# Remodelling a nanobody paratope against a DUF4258 domain-containing protein

## The surface and the starting interface

The target is a DUF4258 domain-containing protein from Hydrogenophilales. The binder, a nanobody, covers a surface of mixed character: greasy patches of proline, leucine, alanine and methionine, with acidic side chains between them and a few lysines towards one edge. A binder here has to bury hydrophobic side chains while satisfying nearby charge. All structures and outcomes below are computed, not measured, so real binding may differ from what the models predict.

Target sequence: MIGRDMAKSSKKQIEQQIRERALNTANILLTDHARKRMRERRITLAVVYDVLRKGILVREPEPGLRHEALECRMERYVEGRDIAVVVAFEMDTTGLPVITVMDI

Starting nanobody sequence: QVQLQESGGGLVQAGGSLRLSCAASGRTSGLSQMAWFRQTPGKEREFVAAISMGSGTTLYADSVKGRLTISRGNAKNTVSLQMNVLKPDDTAVYYCAATVRRDPDLLMYWGQGTQVTVSS

Folding the sequences together gives this model.
């Protein structure tokens, strides 16, 4: 019996894992860089949580600018703004290090 | 530090197959994930596939699913990319990448790349 859907997108799988992990705020780990970007762009923690829990993964994972892990960019329109939150994604952990945030 | 050595690139006809390999050496304790990216001239490096060295869980870009298969090799700290039904659009330099868990300074290491050319 074919129980596995080979057509299912890995982006969809990653997106679902990020959303699930983000339900527990202890998993969301803000880097110093991300905190700086949040202040600069006036993006609150509540917005970061909303984007990670309800956003979509549009792009394929990307290489990090400073040799960081697989970077996954979650996007959501929130409070009149198009916001992106970038996390370092690892398959065997529950942590979601937030690398940066931005207006799109 | 982690060093990555790719092998297996070359020239192949459309519809053909190649198998790429990558071996990690050096400070590989904590090696977490290995991945393949590819790059064509004038474009940004794009994700191809990744595998967890612990669980064996795999991830694939939509553009390659069903044709390319990442797997852990028999030798420790190696991965391979089986590339089937190759298309001219698969022509690129293929880079191996690796992450190390709890490496606060460096999270991803890169190989030198290996050329794959698919002729029509």
């Amino acid at each position: 019996m074919i129980g596995r859907d080979m057509a299912k997108s890995s982006k969809k799988q990653i997106e679902q894992q990020i959303r699930e992990r983000a339900l527990n705020t202890a998993n969301i780990l803000l880097t110093d860089h991300a905190r700086k970007r949040m202040r600069e762009r006036r993006i609150t923690l509540a917005v970061v949580y909303d984007v990670l829990r309800k956003g979509i993964l549009v792009r394929e994972p990307e290489p990090g600018l400073r040799h960081e892990a697989l970077e996954c960019r979650m996007e959501r329109y929130v409070e009149g703004r198009d916001i992106a939150v970038v996390v370092a994604f690892e398959m065997d952990t529950t942590g979601l290090p937030v690398i940066t945030v931005m207006d799109i | 530090q982690v060093q990555l050595q790719e092998s297996g690139g070359g020239l192949v006809q459309a519809g053909g197959s190649l198998r790429l390999s990558c071996a990690a050496s050096g400070r590989t304790s904590g090696l977490s994930q290995m991945a393949w990216f590819r790059q064509t001239p004038g474009k940004e490096r794009e994700f191809v596939a990744a595998i967890s060295m612990g669980s064996g869980t795999t991830l694939y870009a939509d553009s390659v699913k069903g044709r390319l298969t990442i797997s852990r090799g028999n030798a420790k700290n190696t991965v391979s990319l089986q590339m089937n039904v190759l298309k001219p659009d698969d022509t690129a330099v293929y880079y191996c990448a690796a992450t190390v868990r709890r490496d606060p300074d460096l999270l991803m290491y890169w190989g030198q790349g290996t050329q794959v050319t698919v002729s029509s």

Numbering runs sequentially along each chain, so the nanobody positions do not follow an antibody numbering scheme.

In the starting model, the binder's CDR1 places Gln33 against the target's Glu90 and Met91, with a side-chain hydrogen bond to the Met91 backbone. From CDR2, Ser52, Thr57 and Leu59 pack on Met91; Leu59 also reaches Ser10 and Ile14, while Ser52 and Ser55 hydrogen-bond Asp92. Framework residues Phe37, Phe47 and Trp110 cover the target's proline-rich patch around Pro61 and Pro63, and Asp62 forms a salt bridge with Lys11. From CDR3, Met108 packs on Ala69 and Leu70.

## Round 1: L107R

This mutation replaces a hydrophobic CDR3 side chain with a long, positively charged one. L107R is classified as affinity-enhancing by the prediction, a plain gain, and it becomes the incumbent. Leu107 has only marginal contact with the target's His67 and Glu68, so little is given up. Arg107 makes no steady contact in the new model either, and Phe37 loses its packing on Glu62. The contacts therefore do not explain the gain; a favourable charge near acidic Glu68 is a possible inference.

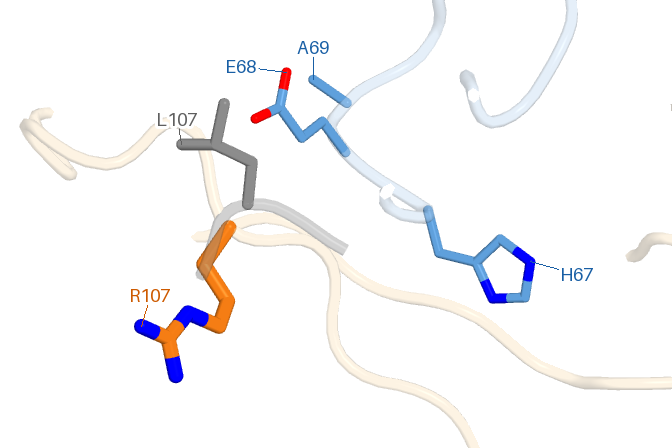
Close-up of L107R in the binder, with the old side chain in gray, the new one in orange and the target's His67, Glu68 and Ala69 in blue. Dashes in these pictures mark polar contacts in a single prediction; the text counts only contacts that most of the models share.

## Round 2: T99I, D105L and L106Y

Three CDR3 mutations are made together. Their combined effect on target engagement is predicted to be improved relative to the incumbent, again plainly, and all three are carried forward. Thr99 gives up a hydrogen bond to Glu90, and Ile99 packs on Leu70 instead. Asp105 hardly meets Glu68, whereas Leu105 packs on Pro97. Leu106 previously occupies Pro97; Tyr106 turns to Ala69, Ala88 and Glu90. Phe47 and Met108 also gain packing, on Glu60 and Pro63 respectively. Greater hydrophobic burial probably contributes, but the round cannot divide the credit among the three.

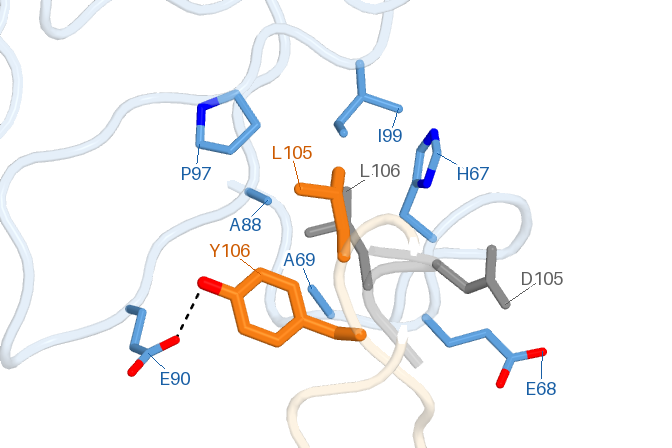
Close-up of L106Y and D105L in the binder, with the target's His67, Glu68, Ala69, Ala88, Glu90, Pro97 and Ile99.

## Round 3: G54N, T57Y and Y106N

Two CDR2 mutations join one in CDR3. The affinity class for the trio is predicted to be compromised, by a large margin, and the incumbent stands. In that incumbent, Gly54 lies at the edge of Asp92, Thr57 packs on Met91, and Tyr106 covers Ala69, Ala88 and Glu90. The model gives no reliable placement for the variant, so its new contacts cannot be read. Asn106 lacks the aromatic ring of Tyr106, which may weaken the CDR3 packing, but the loss cannot be assigned to any one mutation.

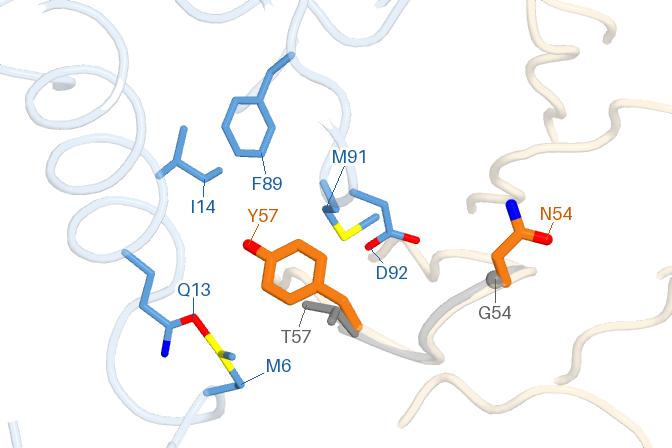
Close-up of T57Y and G54N in the binder, with the variant laid onto the earlier design's pose and the target's Met6, Gln13, Ile14, Phe89, Met91 and Asp92 drawn.

## Round 4: T57E

Here Thr57 in CDR2 is changed alone, to a negatively charged residue. The T57E variant is predicted to lose a great deal of affinity for the target, and it is set aside. Thr57 packs on Met91 in the incumbent. With Glu57 the whole binder adopts a different pose, in which the backbone of residue 57 hydrogen-bonds the target's Arg35. A likely reason is charge: the original site places residue 57 close to acidic Asp92, poor company for a glutamate.

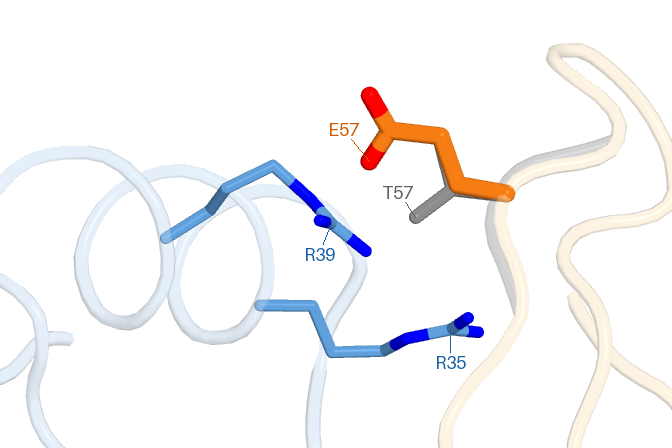
Close-up of T57E in the binder, with the old binder laid onto the new pose and the target's Arg35 and Arg39 drawn.

## Round 5: T57N, I99F and Y106I

One CDR2 mutation is combined with two in CDR3. Computed against the incumbent, the set is negative for binding, a plain loss, and is not kept. Asn57 only grazes Met91 and Asp92, where Thr57 packs on Met91. Phe99 keeps the Leu70 contact and adds Ala69, yet Ile106 retains only Glu90 of the three residues that Tyr106 covers. Elsewhere, Phe47 loses Glu60, Leu105 loses Pro97, and the Ser55 backbone loses its hydrogen bond to Asp92. The reduced packing is consistent with the prediction, though no single mutation can be blamed.

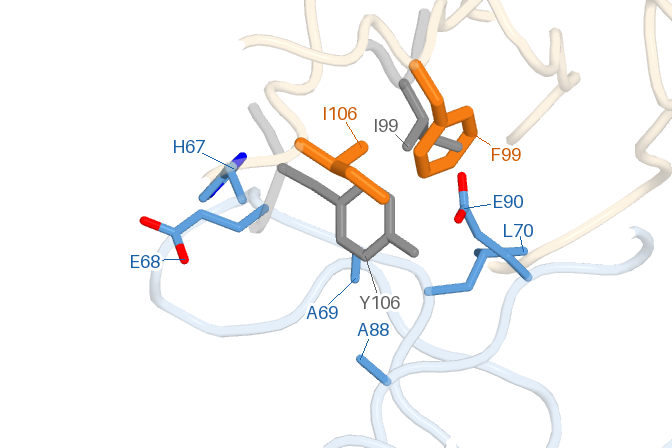
Close-up of Y106I and I99F in the binder, with the target's His67, Glu68, Ala69, Leu70, Ala88 and Glu90.

## Round 6: L59A

This round trims a single CDR2 side chain. The mutant L59A is classified as affinity-reducing by the prediction, and strongly so; the incumbent is unchanged. Leu59 packs on the target's Ser10, Ile14 and Met91, linking the helix to the neighbouring loop. The variant has no dependable modelled placement, so contacts for Ala59 cannot be stated. Because this mutation stands alone, the predicted loss belongs to it, and the likely reason is that alanine is too small to fill the hydrophobic space leucine occupies.

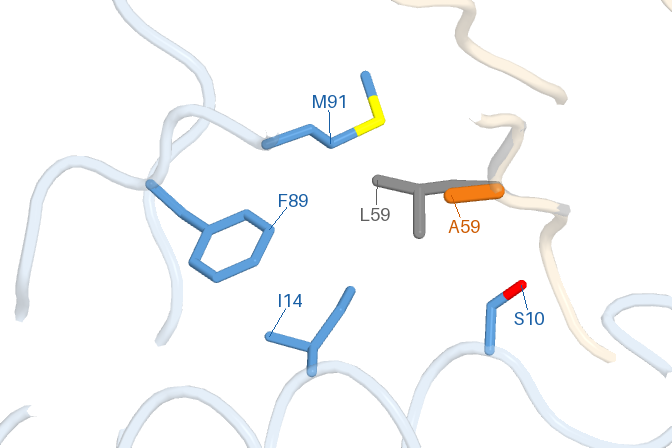
Close-up of L59A in the binder, with the variant laid onto the earlier design's pose and the target's Ser10, Ile14, Phe89 and Met91 drawn.

## Round 7: Q33Y, I99L and R101Y

One CDR1 mutation is paired with two in CDR3. The effect on target engagement is predicted to be much reduced relative to the incumbent, and none of the three is retained. Gln33 packs on Glu90 and Met91 and hydrogen-bonds the Met91 backbone; Ile99 packs on Leu70; Arg101 forms a salt bridge with Glu90. The variant's placement is too uncertain to show what replaces these contacts. Tyrosine cannot supply the positive charge of Arg101, a plausible part of the loss, but the three changes remain unseparated.

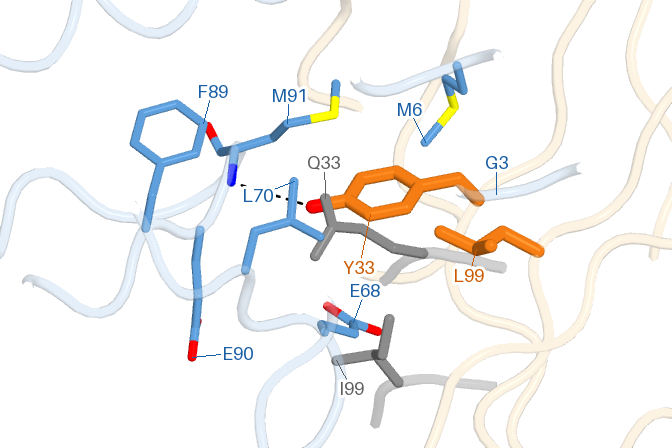
Close-up of Q33Y and I99L in the binder, with the target's Gly3, Met6, Glu68, Leu70, Phe89, Glu90 and Met91.

## Round 8: T57N, Y106I and R107L

Asn57 and Ile106 appear again, now with leucine returned to position 107. The affinity class for this combination is predicted to be compromised, severely, and the incumbent remains. Asn57 trades packing on Met91 for a hydrogen bond to Asp92. Ile106 keeps Ala69 and Glu90 but loses Ala88, and Leu107 touches only the fringe of His67. Contacts from Leu105 to Pro97, from the Ser55 backbone to Asp92, and between the backbones of Met108 and Glu68 also disappear. The new polar contact evidently does not compensate in the model; removing a positive charge near Glu68 may add to the loss.

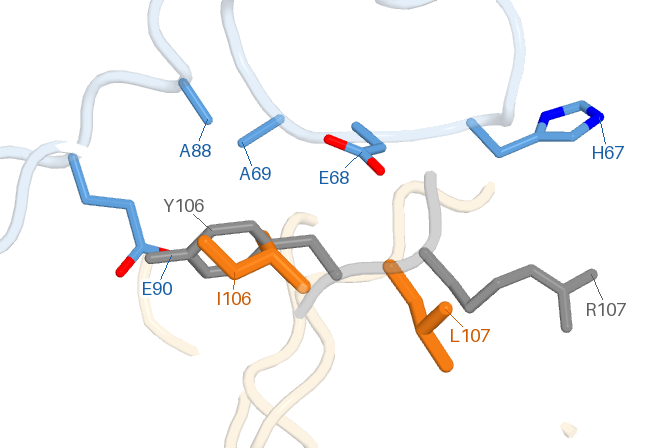
Close-up of Y106I and R107L in the binder, with the target's His67, Glu68, Ala69, Ala88 and Glu90.

## Round 9: S29F, S55A and T58M

These mutations enlarge one CDR1 residue, trim one CDR2 residue and lengthen another. The variant is predicted to gain affinity for the target, plainly, and becomes the new incumbent with all three changes. Position 29 has no steady target contact before or after. Ala55 loses the side-chain hydrogen bond to Asp92 but keeps the one from its backbone, and residue 58 remains at the margin of Ser10. These contacts do not explain the improvement, and it cannot be assigned to one mutation.

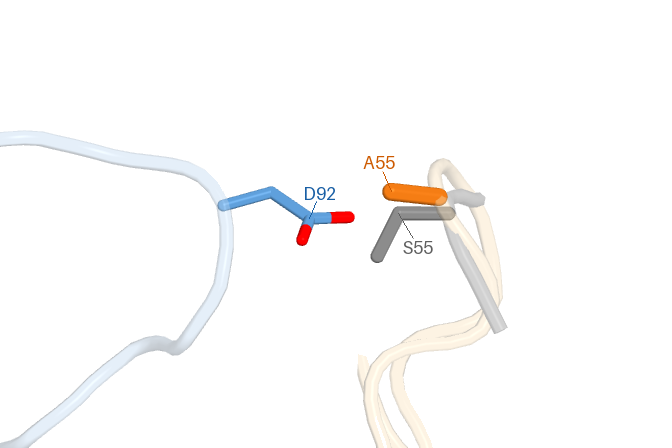
Close-up of S55A in the binder, with the target's Asp92.

## Round 10: Y106W

The CDR3 tyrosine is exchanged, alone, for a larger aromatic residue. Computed Y106W against the incumbent is strongly negative for binding, and tyrosine stays. In the incumbent, Tyr106 packs on Ala69, Ala88 and Glu90 and also hydrogen-bonds Glu90. No trustworthy placement emerges for Trp106, so its contacts are unknown. Aromaticity by itself is evidently not enough in the prediction; tryptophan's greater bulk may not suit the space that tyrosine fills.

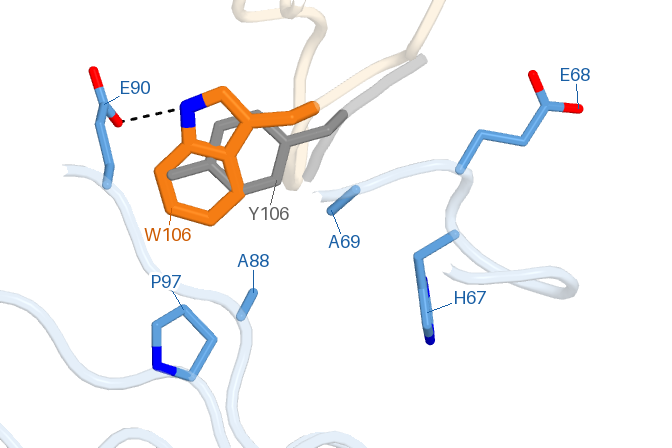
Close-up of Y106W in the binder, with the target's His67, Glu68, Ala69, Ala88, Glu90 and Pro97.

## Round 11: Y106I, R107L and M108A

Three consecutive CDR3 residues change together. The triple mutant is classified as affinity-reducing by the prediction, with a large loss, and is not carried forward. Ile106 keeps only the packing on Glu90. Leu107 replaces the incumbent's Arg107–Glu68 salt bridge with slight contact to His67. Met108 packs on Pro63, Glu68 and Ala69, whereas Ala108 reaches His67 and Ala69 and forms a backbone–backbone hydrogen bond with His67. Ser32 gains a hydrogen bond to Glu90 and Ile99 gains Ala69, but Leu105 loses Pro97. The lost charge pairing and smaller side chains probably outweigh these gains.

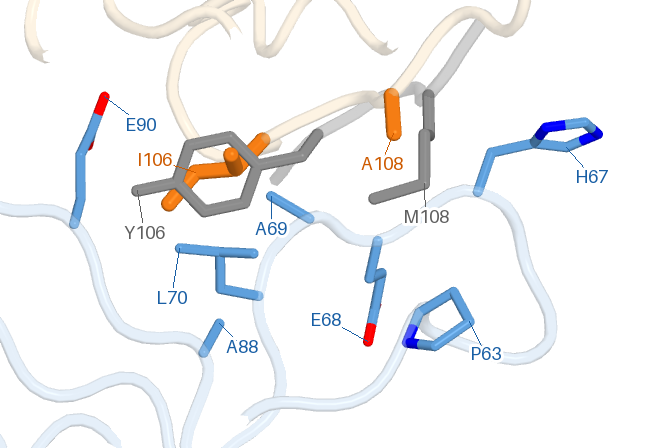
Close-up of Y106I and M108A in the binder, with the target's Pro63, His67, Glu68, Ala69, Leu70, Ala88 and Glu90.

## Round 12: S52R, G54S and I99Y

Two CDR2 mutations accompany a larger side chain in CDR3. Their effect on target engagement is predicted to be far reduced relative to the incumbent, which stays in place. Ser52 packs on Met91 and hydrogen-bonds Asp92, Gly54 skirts Asp92, and Ile99 lightly touches Glu68, Ala69 and Leu70. The variant's placement is unreliable, leaving the new contacts unresolved. Arginine is much larger than serine and may crowd the Met91 contact, but the data do not isolate it.

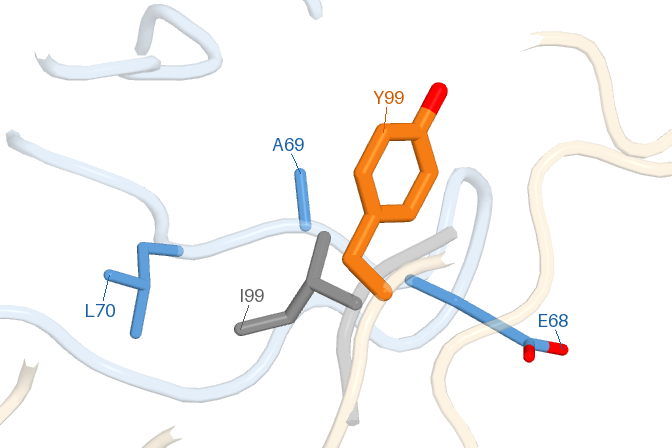
Close-up of I99Y in the binder, with the variant laid onto the earlier design's pose and the target's Glu68, Ala69 and Leu70 drawn.

## Round 13: R101V

This single CDR3 mutation removes a positive charge. The affinity class for R101V is predicted to be compromised, by a wide margin, and Arg101 is retained. Arg101 forms a salt bridge with the target's Glu90; Val101 has only faint contact there, and Tyr106 loses its own hydrogen bond to Glu90. The likely reason is direct: an uncharged valine cannot replace the charge pairing.

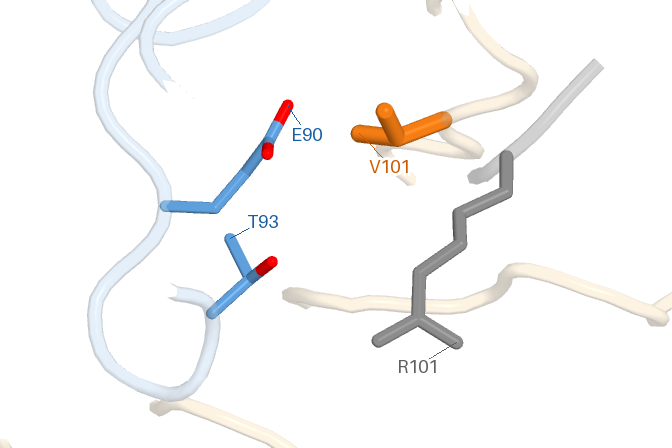
Close-up of R101V in the binder, with the target's Glu90 and Thr93.

## Round 14: Q33V, L105S and Y106N

One CDR1 mutation is joined by two in CDR3. The variant is predicted to lose affinity for the target heavily, and the incumbent persists. Val33 keeps Met91 but loses Glu90 and the hydrogen bond to the Met91 backbone. Ser105 has no steady contact, where Leu105 packs on His67 and Pro97. Asn106 exchanges tyrosine's contacts for hydrogen bonds to the backbones of Arg66 and His67. Ala50 and Ile99 gain packing, while Met108 loses Glu68 and Ala69. Lost hydrophobic cover in CDR3 is a reasonable inference, with the individual contributions unresolved.

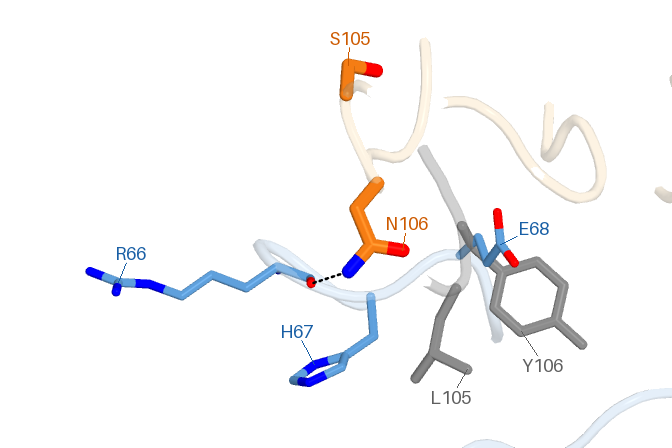
Close-up of Y106N and L105S in the binder, with the old binder laid onto the new pose and the target's Arg66, His67 and Glu68 drawn.

## Round 15: A50K, I51A and M58Y

All three mutations lie in CDR2. Computed together against the incumbent, they are markedly negative for binding, and none is kept. The original residues are peripheral: Ala50 brushes Leu70 and Met91, Ile51 brushes Met91, and Met58 brushes Ser10. The model does not place the variant dependably, so these slight contacts cannot explain the size of the loss. A charged lysine beside Leu70 and Met91 may be unfavourable, but its share is unknown.

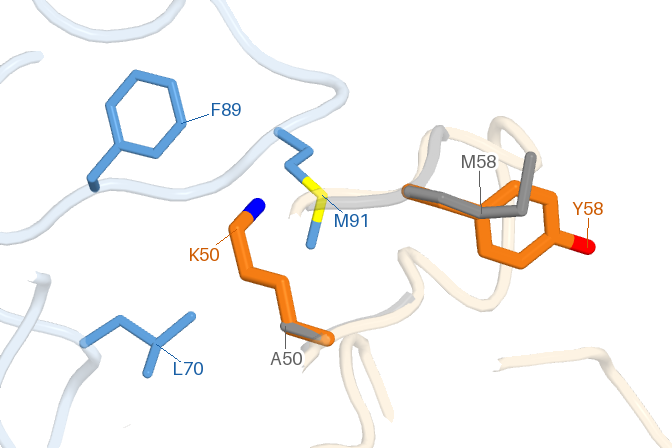
Close-up of A50K and M58Y in the binder, with the target's Leu70, Phe89 and Met91 drawn and the variant laid onto the earlier design's pose.

## Round 16: Q33M, A55T and L105P

This round changes one residue in each CDR. The combination is classified as affinity-reducing by the prediction, a plain loss, and the incumbent is kept. Met33 still packs on Glu90 and Met91 but loses the hydrogen bond to the Met91 backbone. Thr55 barely meets Asp92, losing the backbone hydrogen bond of Ala55. Pro105 shifts from His67 and Pro97 to Ile99. Ser32 gains a hydrogen bond to Glu90, yet Tyr106 loses its own and trades Ala69 for Pro97, while Met108 trades Pro63 for Leu70. Fewer polar contacts may contribute, without singling out a culprit.

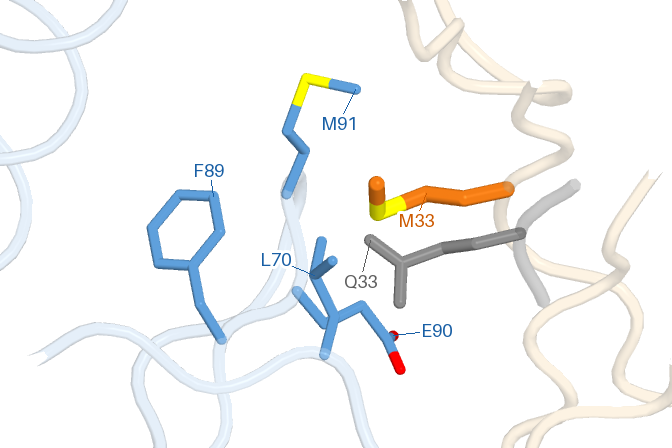
Close-up of Q33M in the binder, with the target's Leu70, Phe89, Glu90 and Met91.

## The final design

The overall best is the Round 9 design, predicted to bind far better than the start. It combines S29F, S55A, T58M, T99I, D105L, L106Y and L107R.

Final nanobody sequence: QVQLQESGGGLVQAGGSLRLSCAASGRTFGLSQMAWFRQTPGKEREFVAAISMGAGTMLYADSVKGRLTISRGNAKNTVSLQMNVLKPDDTAVYYCAAIVRRDPLYRMYWGQGTQVTVSS

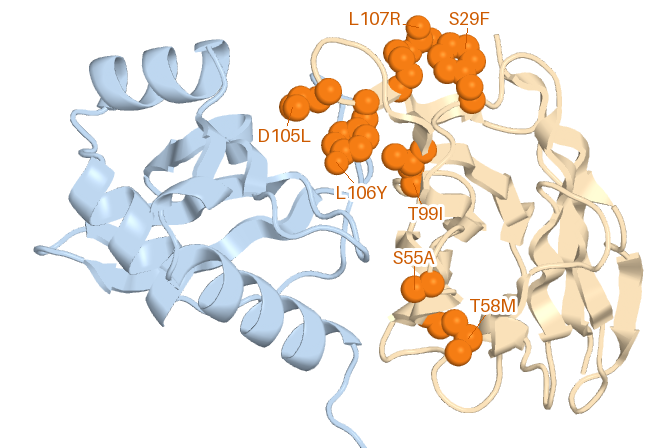
The whole final complex, with the target in pale blue, the binder in pale orange and the side chains that differ from the start as orange spheres.

## What this target wants from a binder

The predictions favor a binder that buries hydrophobic side chains while pairing positive charge with the target's acidic residues. The clearest evidence comes from single mutations. Position 59 wants leucine's bulk against Ser10, Ile14 and Met91, and alanine should be avoided. Position 101 wants arginine opposite Glu90, not valine. Position 57 favors small, uncharged threonine beside Met91, and glutamate is strongly disfavored; asparagine and tyrosine also appear only in losing combinations.

In CDR3, tyrosine is the favored residue at 106, where it can pack on Ala69 and Ala88 and engage Glu90. Tryptophan fails there alone, while isoleucine and asparagine fail in company. Arginine at 107 gains alone and later pairs with Glu68; both combinations that restore leucine lose. Leucine at 105 suits the hydrophobic contact with Pro97, although its gain comes in a group, as do the losses with serine and proline.

Other preferences are more tentative. Glutamine at 33 combines packing with a hydrogen bond to the Met91 backbone, and tyrosine, valine and methionine all occur in losing groups. Ser52 and the backbone at 55 serve Asp92, so bulky or charged replacements nearby deserve caution. Isoleucine at 99, methionine at 58 and phenylalanine at 29 belong to improved designs, but their separate contributions remain unknown. The framework contacts to the proline-rich patch, and Asp62's salt bridge with Lys11, persist in the final model and are sensible to preserve, though no round tests them directly.